# Designing a minibinder for a fungal CMP/dCMP-type deaminase domain

The target is a CMP/dCMP-type deaminase domain-containing protein from Fungi incertae sedis.

Target sequence: MTSSDDLHFMKLAIEQANLSEPVETAYCVGAVLVKDSQILSKGYSRELEGNTHAEECALKKLHDITEAKGAIMYTTMEPCSKRLSGNKPCVERIVETGIKKIVIGIKEPDKFVKCEGISILQANGIEVINVPELEEECKKPSKHILG

Starting binder sequence: SLFEELLDSLDPDEDPEESAVKVVRTIMESGESSEFIRQMFRFLARNGFPDAMAEIARYILRQFRASRAGFANYSREERKTVIVLLALDLMDPQ

The predicted pose of the binder on its target:
Amino acid sequence: MTSSDDLHFMKLAIEQANLSEPVETAYCVGAVLVKDSQILSKGYSRELEGNTHAEECALKKLHDITEAKGAIMYTTMEPCSKRLSGNKPCVERIVETGIKKIVIGIKEPDKFVKCEGISILQANGIEVINVPELEEECKKPSKHILG
Amino acid sequence: SLFEELLDSLDPDEDPEESAVKVVRTIMESGESSEFIRQMFRFLARNGFPDAMAEIARYILRQFRASRAGFANYSREERKTVIVLLALDLMDPQ
């Protein structure tokens, strides 16, 4: 059963995804970082310079990264586990912060590379919850890629 | 190779970011992304960028993005290298 808080914050992550300008080669993903039921930060795909992912943007916008310890991250798509450019993947960033729980809208499709983000998060003791009720709403910002 | 043919087909006067989008689009439409990615890394290795190049690639892309006017002075192989690095960056699609 998905909690009402998890539904609420995932809807806010979807709003973040809708802020991302669609581009031909990439998804539009949104993320919201929550602690003690308060929003610490929000982020969306390519919000910051350098082909940044939503989770990365939310974390980088924190004044102090230690604020993320024990927080819950809501993201519309499974965090990336490997980046071909060699940039640090979002799963690695999340593991380093001490975030305790990740709430995911959809798994990353295998269209570009295979993502192992959920399994890596779980192997590092992070609780992973899906929100199947919002799956289609999480896909909608990326319809230009997903179809 | 199909990848080298793709690179050779690109308009040398085109914005390298537009060229990189075309490369990614071709790979996405081909269904052979693993083969293309392998050949992209072979191309980079042959041009002096072996494994563990992430910091060097980021440095090159940062310099290119900081001064696009210098791109016109790149050799043909240097321009292809920038396009391949841009394409790899774009293939991190989130």

All structures and binding effects here are computed, not measured, and may be mistaken.

## The binder's tail and the helices beside it

Following three swaps in the starting binder, arginine 25 to serine, alanine 54 to leucine and proline 93 to alanine, the complex is predicted to be far less stable. Originally, Arg25 forms a salt bridge with target Glu24, Ala54 rests on target Gly86, and Pro93 lies against target Ala26, Tyr27 and Phe112. The variant cannot be placed reliably, and any of the swaps could be responsible.

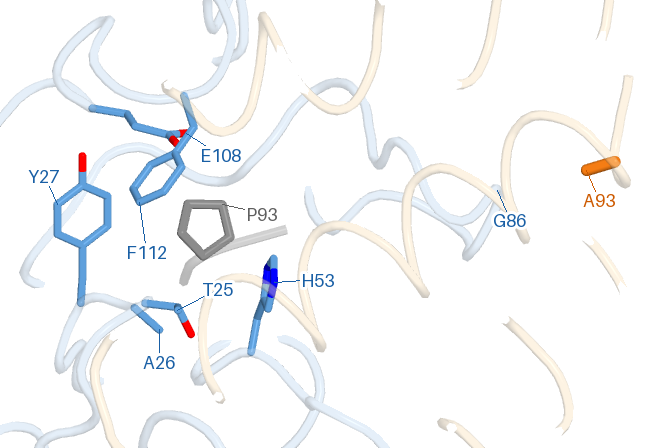
Proline 93 to alanine, overlaid on the earlier pose near target Ala26, Tyr27 and Phe112, with the old side chain gray, the new one orange and target residues blue. Only one of the repeated predictions is pictured each time, with dashes for its possible hydrogen bonds; the text counts only contacts that most of the models share.

The predicted binding outcome for arginine 38 to glutamate, in helix 3, is a large loss against the running best, still the starting design. Arg38 has no lasting contact with the target, yet this charge reversal leaves the pose uncertain. The contacts do not explain why.

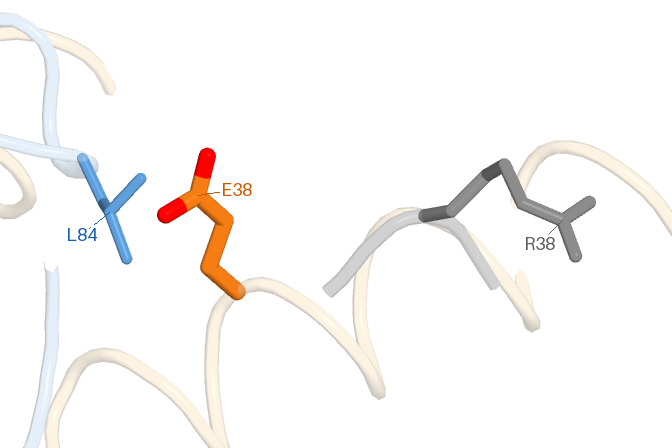
Arginine 38 to glutamate, overlaid on the earlier pose, with target Leu84.

For the variant combining methionine 53 to asparagine, alanine 54 to proline and proline 93 to methionine, predicted affinity rises relative to the running best. Position 53 makes no steady contact either way, and Pro54 sits on target Gly86 as alanine did. Met93 only grazes target Thr25, Ala26 and Arg46, without proline's backbone hydrogen bond to Tyr27. Binder Gln94 also loses touch with target Ser45 and Cys80. These contacts do not account for the gain, but all three swaps carry forward.

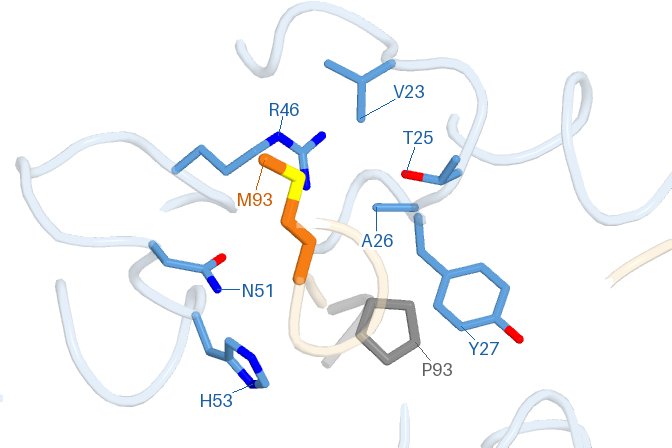
Proline 93 to methionine, with target Thr25, Ala26, Tyr27 and Arg46.

## The target loop from Arg83 to Asn87

With leucine 88 to serine and aspartate 92 to asparagine in place, predicted binding is much weaker than for the running best. Binder Leu88 covers target Leu84, while binder Asp92 forms a salt bridge with target Arg83 and hydrogen bonds to Ser85 and the loop's backbone. No dependable pose emerges for the variant. Serine offers little hydrophobic surface and asparagine has no charge, so either could plausibly undo the grip on this loop.

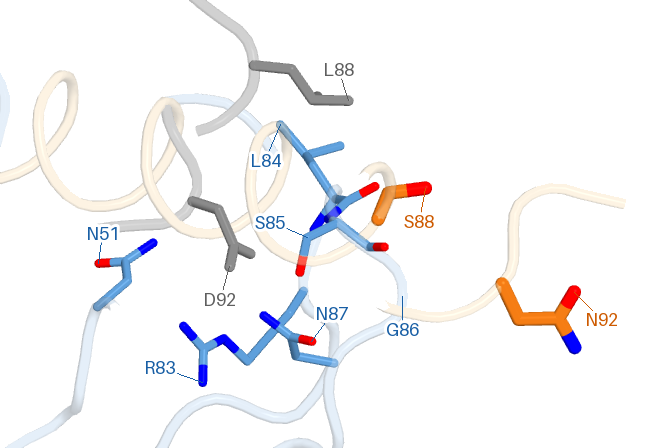
Leucine 88 to serine and aspartate 92 to asparagine, overlaid on the earlier pose, with target Arg83, Leu84 and Ser85.

Given proline 54 to isoleucine, the variant is expected to fall far short of the running best in binding the target. Pro54, in helix 4, lies against target Gly86, and with isoleucine the binder has no well-defined placement. Glycine lets a partner come very close to the backbone, so there may be room here for compact alanine or proline but not for a larger, branched side chain. The earlier Leu54 variant fits that reading.

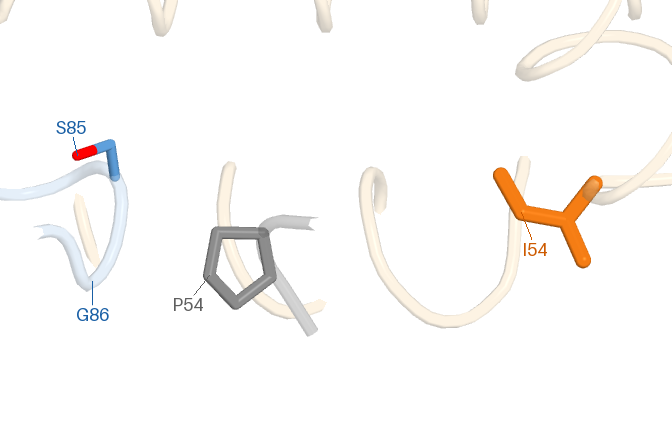
Proline 54 to isoleucine, overlaid on the earlier pose, with target Ser85 and Gly86.

Following arginine 25 to glutamate, isoleucine 37 to glutamine and leucine 88 to methionine, the modelled complex is much less stable. Its geometry is uncertain, so only the old contacts offer clues. Glu25 would put a negative charge where arginine pairs with target Glu24. Gln37 would bring a polar amide to target Leu84 and Phe112, which isoleucine covers, and Met88 would reshape another contact with Leu84. Their separate effects are unknown.

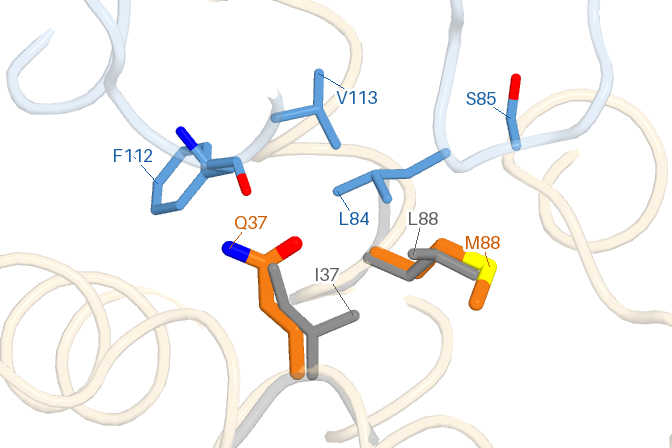
Isoleucine 37 to glutamine and leucine 88 to methionine, overlaid on the earlier pose, with target Leu84 and Phe112.

The computed binding outcome for alanine 52 to leucine, compared with the running best, is a large gain. Ala52, in a binder loop, has no consistent target contact, whereas leucine reaches target Ser85. In the tail, binder Asp92 recovers a backbone hydrogen bond to target Asn51, and binder Gln94 regains its contacts with target Ser45 and Cys80. The longer hydrophobic side chain probably fills space at the edge of the interface and helps seat the tail. Leu52 joins the running best.

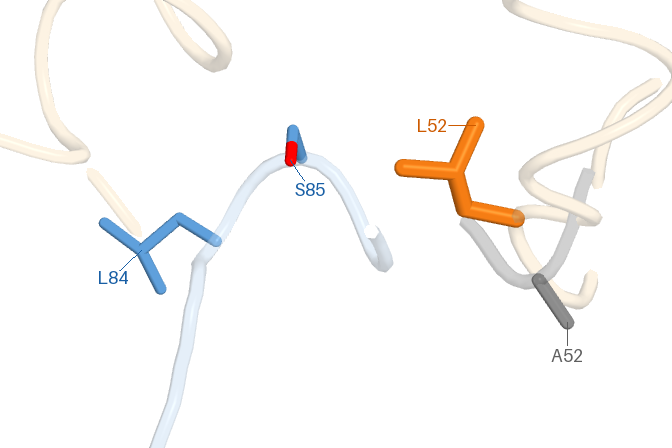
Alanine 52 to leucine, with target Leu84 and Ser85.

## Helix 6, the tail and their neighbors

For the variant with leucine 52 to asparagine and methionine 93 to tyrosine, predicted affinity falls sharply relative to the running best. Asn52 gives up leucine's contact with target Ser85. Met93, which by now lies against target Ala26, Tyr27, Lys111 and Phe112, has a backbone hydrogen bond to Tyr27. Tyrosine keeps only Ala26 of these and turns toward target Val23, Arg46 and Asn51. Binder Ser33 also leaves target Phe112, and binder Gln94 loses its bond to target Ser45. Both the lost packing at 52 and a displaced tail may contribute.

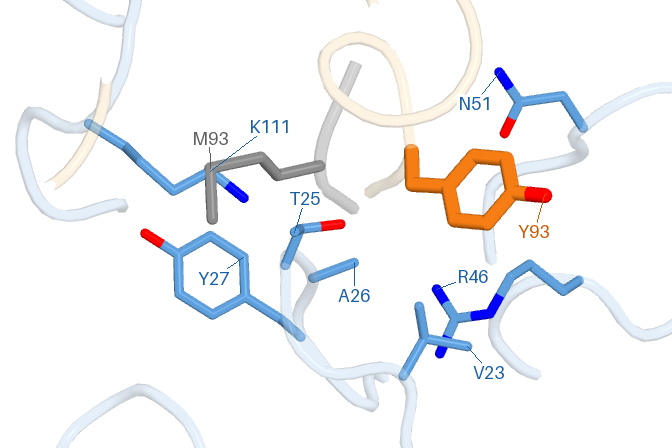
Methionine 93 to tyrosine, with target Val23, Ala26, Tyr27, Arg46, Asn51 and Lys111.

With leucine 90 to phenylalanine and aspartate 92 to arginine in place, binding is predicted to be far weaker than for the running best. Leu90 only brushes target Thr25 and Asn51, while Asp92 holds the salt bridge and hydrogen bonds at target Arg83 through Ser85. The variant's position on the target is unresolved. A long, positive side chain facing Arg83 is the likelier problem, though the phenylalanine cannot be excluded.

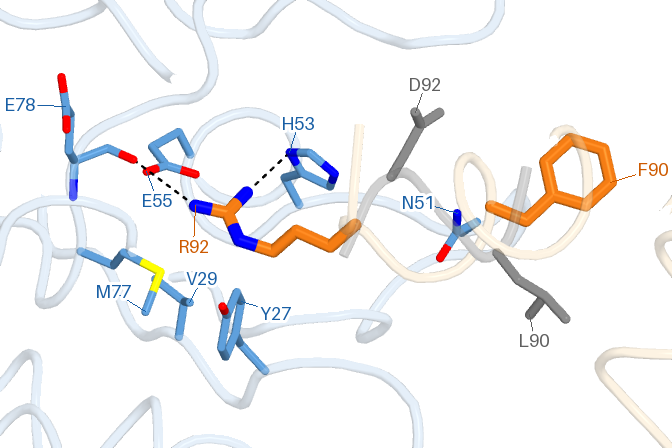
Leucine 90 to phenylalanine and aspartate 92 to arginine, with target Tyr27, Asn51, His53 and Glu78.

Given serine 33 to proline, leucine 88 to phenylalanine and aspartate 89 to serine, the variant is expected to bind much less well than the running best. Ser33 rests on target Phe112, but proline just skims Lys111. Phe88 touches target Ser85 as well as Leu84, and Ser89 keeps the backbone bond to target Asn51 while adding a side-chain bond. Although further contacts appear elsewhere, binder Pro54 leaves target Gly86 and binder Arg58 loses its hydrogen bond to target Asn87. The new contacts may come at the cost of shifting helix 4 off that loop.

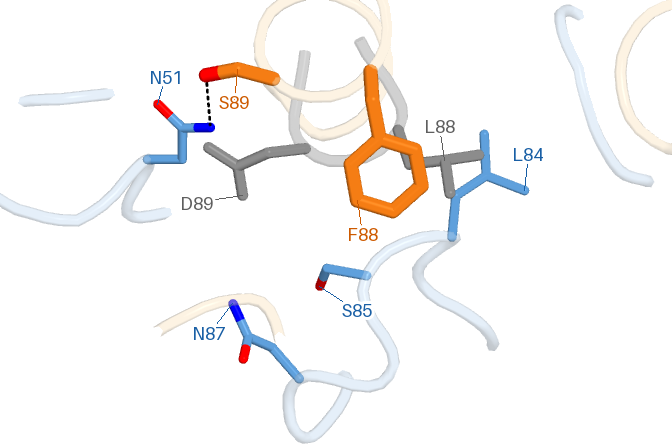
Leucine 88 to phenylalanine and aspartate 89 to serine, with target Asn51, Leu84, Ser85 and Asn87.

## Around target Leu84

Following phenylalanine 41 to tyrosine and isoleucine 56 to threonine, the complex is predicted to be more stable. Phe41, in helix 3, makes only glancing contact with target Leu84. Tyrosine lies against that residue and hydrogen bonds to its backbone, while binder Met93 picks up target Ile145. Position 56 has no steady contact before or after, so the new hydroxyl at 41 is the more evident explanation, though it is not isolated. Both swaps carry forward.

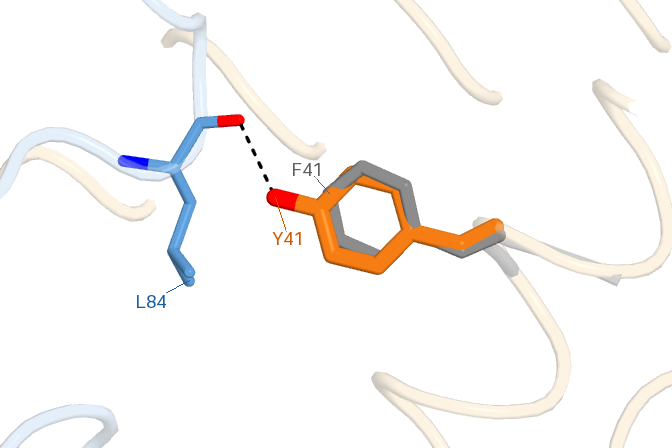
Phenylalanine 41 to tyrosine, with target Leu84.

For leucine 88 to lysine, the expected binding outcome against the running best is a large loss. Leu88 presses on target Leu84 from helix 6, and with lysine no trustworthy pose remains. A charged, flexible side chain is probably a poor partner for this hydrophobic spot. Serine, methionine and phenylalanine also appear here in losing variants, always alongside other swaps, which hints that leucine's shape matters too.

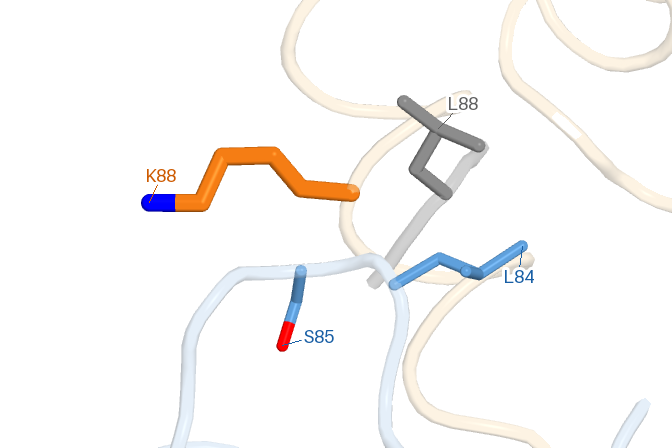
Leucine 88 to lysine, with target Leu84 and Ser85.

For the variant with arginine 25 to proline, isoleucine 37 to methionine and arginine 58 to tyrosine, computed affinity drops steeply relative to the running best. The swaps replace the binder's partners for target Glu24, for Leu84 and Phe112, and for Asn87, respectively. Proline cannot form the salt bridge and may also distort helix 2. The pose is too uncertain to show which change matters most.

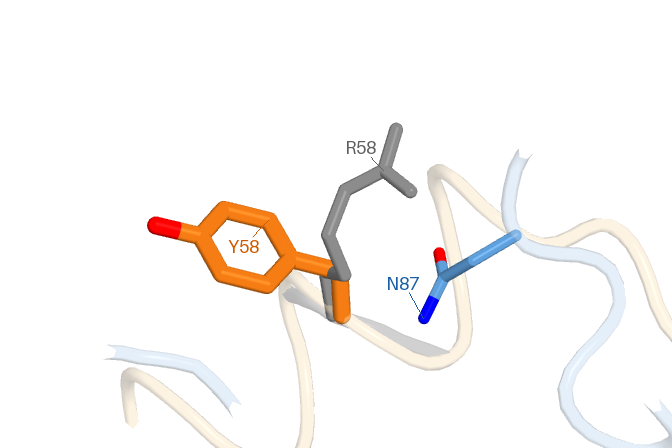
Arginine 58 to tyrosine, overlaid on the earlier pose, with target Asn87.

With phenylalanine 3 to leucine and tyrosine 41 to phenylalanine in place, modelled binding is much weaker than for the running best. Position 3 has no regular target contact in either form. Phe41 loses the hydrogen bond to the backbone of target Leu84 and again only grazes that residue. Binder Leu52 and Met93 also lose target Ser85 and Ile145, respectively. This supports a role for the tyrosine hydroxyl, although Leu3 could affect the binder's own fold.

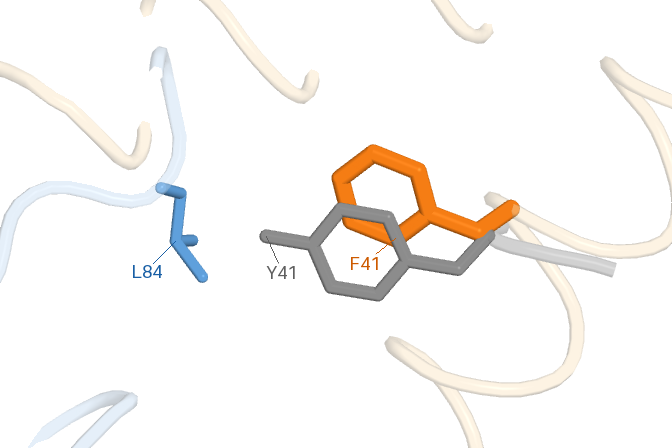
Tyrosine 41 to phenylalanine, with target Leu84.

Given arginine 38 to glutamate, now on the current background, the variant is expected to roughly equal the running best in binding the target. Neither side chain makes a lasting target contact, and the swap is not kept. The same swap gives a large predicted loss in the starting design, so its effect appears to depend on the rest of the binder. The interface may now be secure enough to tolerate it.

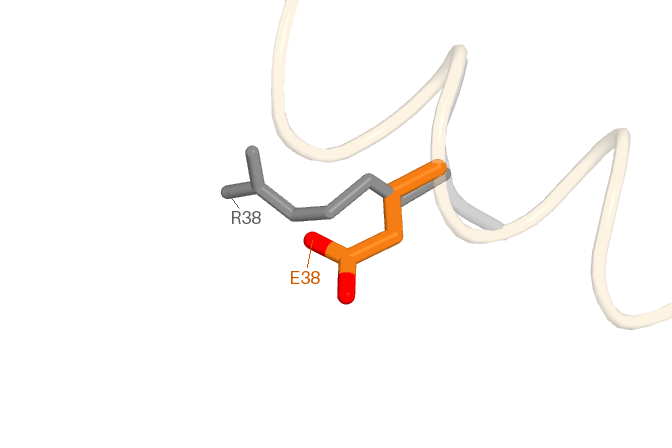
Arginine 38 to glutamate, with no target residue close enough to be drawn.

## What the target wants from a binder

The best design overall carries Tyr41, Leu52, Asn53, Pro54, Thr56 and Met93. It has a confidently modelled interface and is predicted to bind far better than the starting design.

Final binder sequence: SLFEELLDSLDPDEDPEESAVKVVRTIMESGESSEFIRQMYRFLARNGFPDLNPETARYILRQFRASRAGFANYSREERKTVIVLLALDLMDMQ

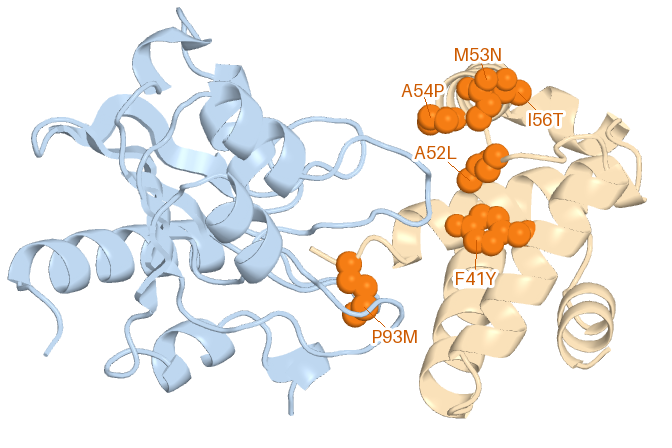
The final complex, with the target pale blue, the binder pale orange and side chains that differ from the start as orange spheres.

The predictions favor a close grip on the target loop from Arg83 to Asn87. Binder Ile37, Leu88 and Met91 surround Leu84 with hydrophobic side chains, and Tyr41 adds a ring whose hydroxyl reaches its backbone. The loop also suits a leucine at binder position 52 against Ser85, a compact residue at 54 against Gly86, and a hydrogen-bond donor such as Arg58 at Asn87.

In the binder's tail, the predictions favor negatively charged Asp92 opposite target Arg83 and flexible, hydrophobic Met93 against target Tyr27 and Phe112. Binder Gln94, never varied, hydrogen bonds to target Ser45, Glu78 and Glu108. From helix 2, binder Val24, Ile27 and Met28 cover target Phe112, and positively charged Arg25 pairs with target Glu24.

The clearest things to avoid, by these predictions, are lysine at binder position 88 and a larger branched residue at 54. Variants that remove the charge at 92, the arginine at 25 or the hydroxyl at 41, or that put tyrosine at 93, also fare poorly, though each of those changes comes with other swaps.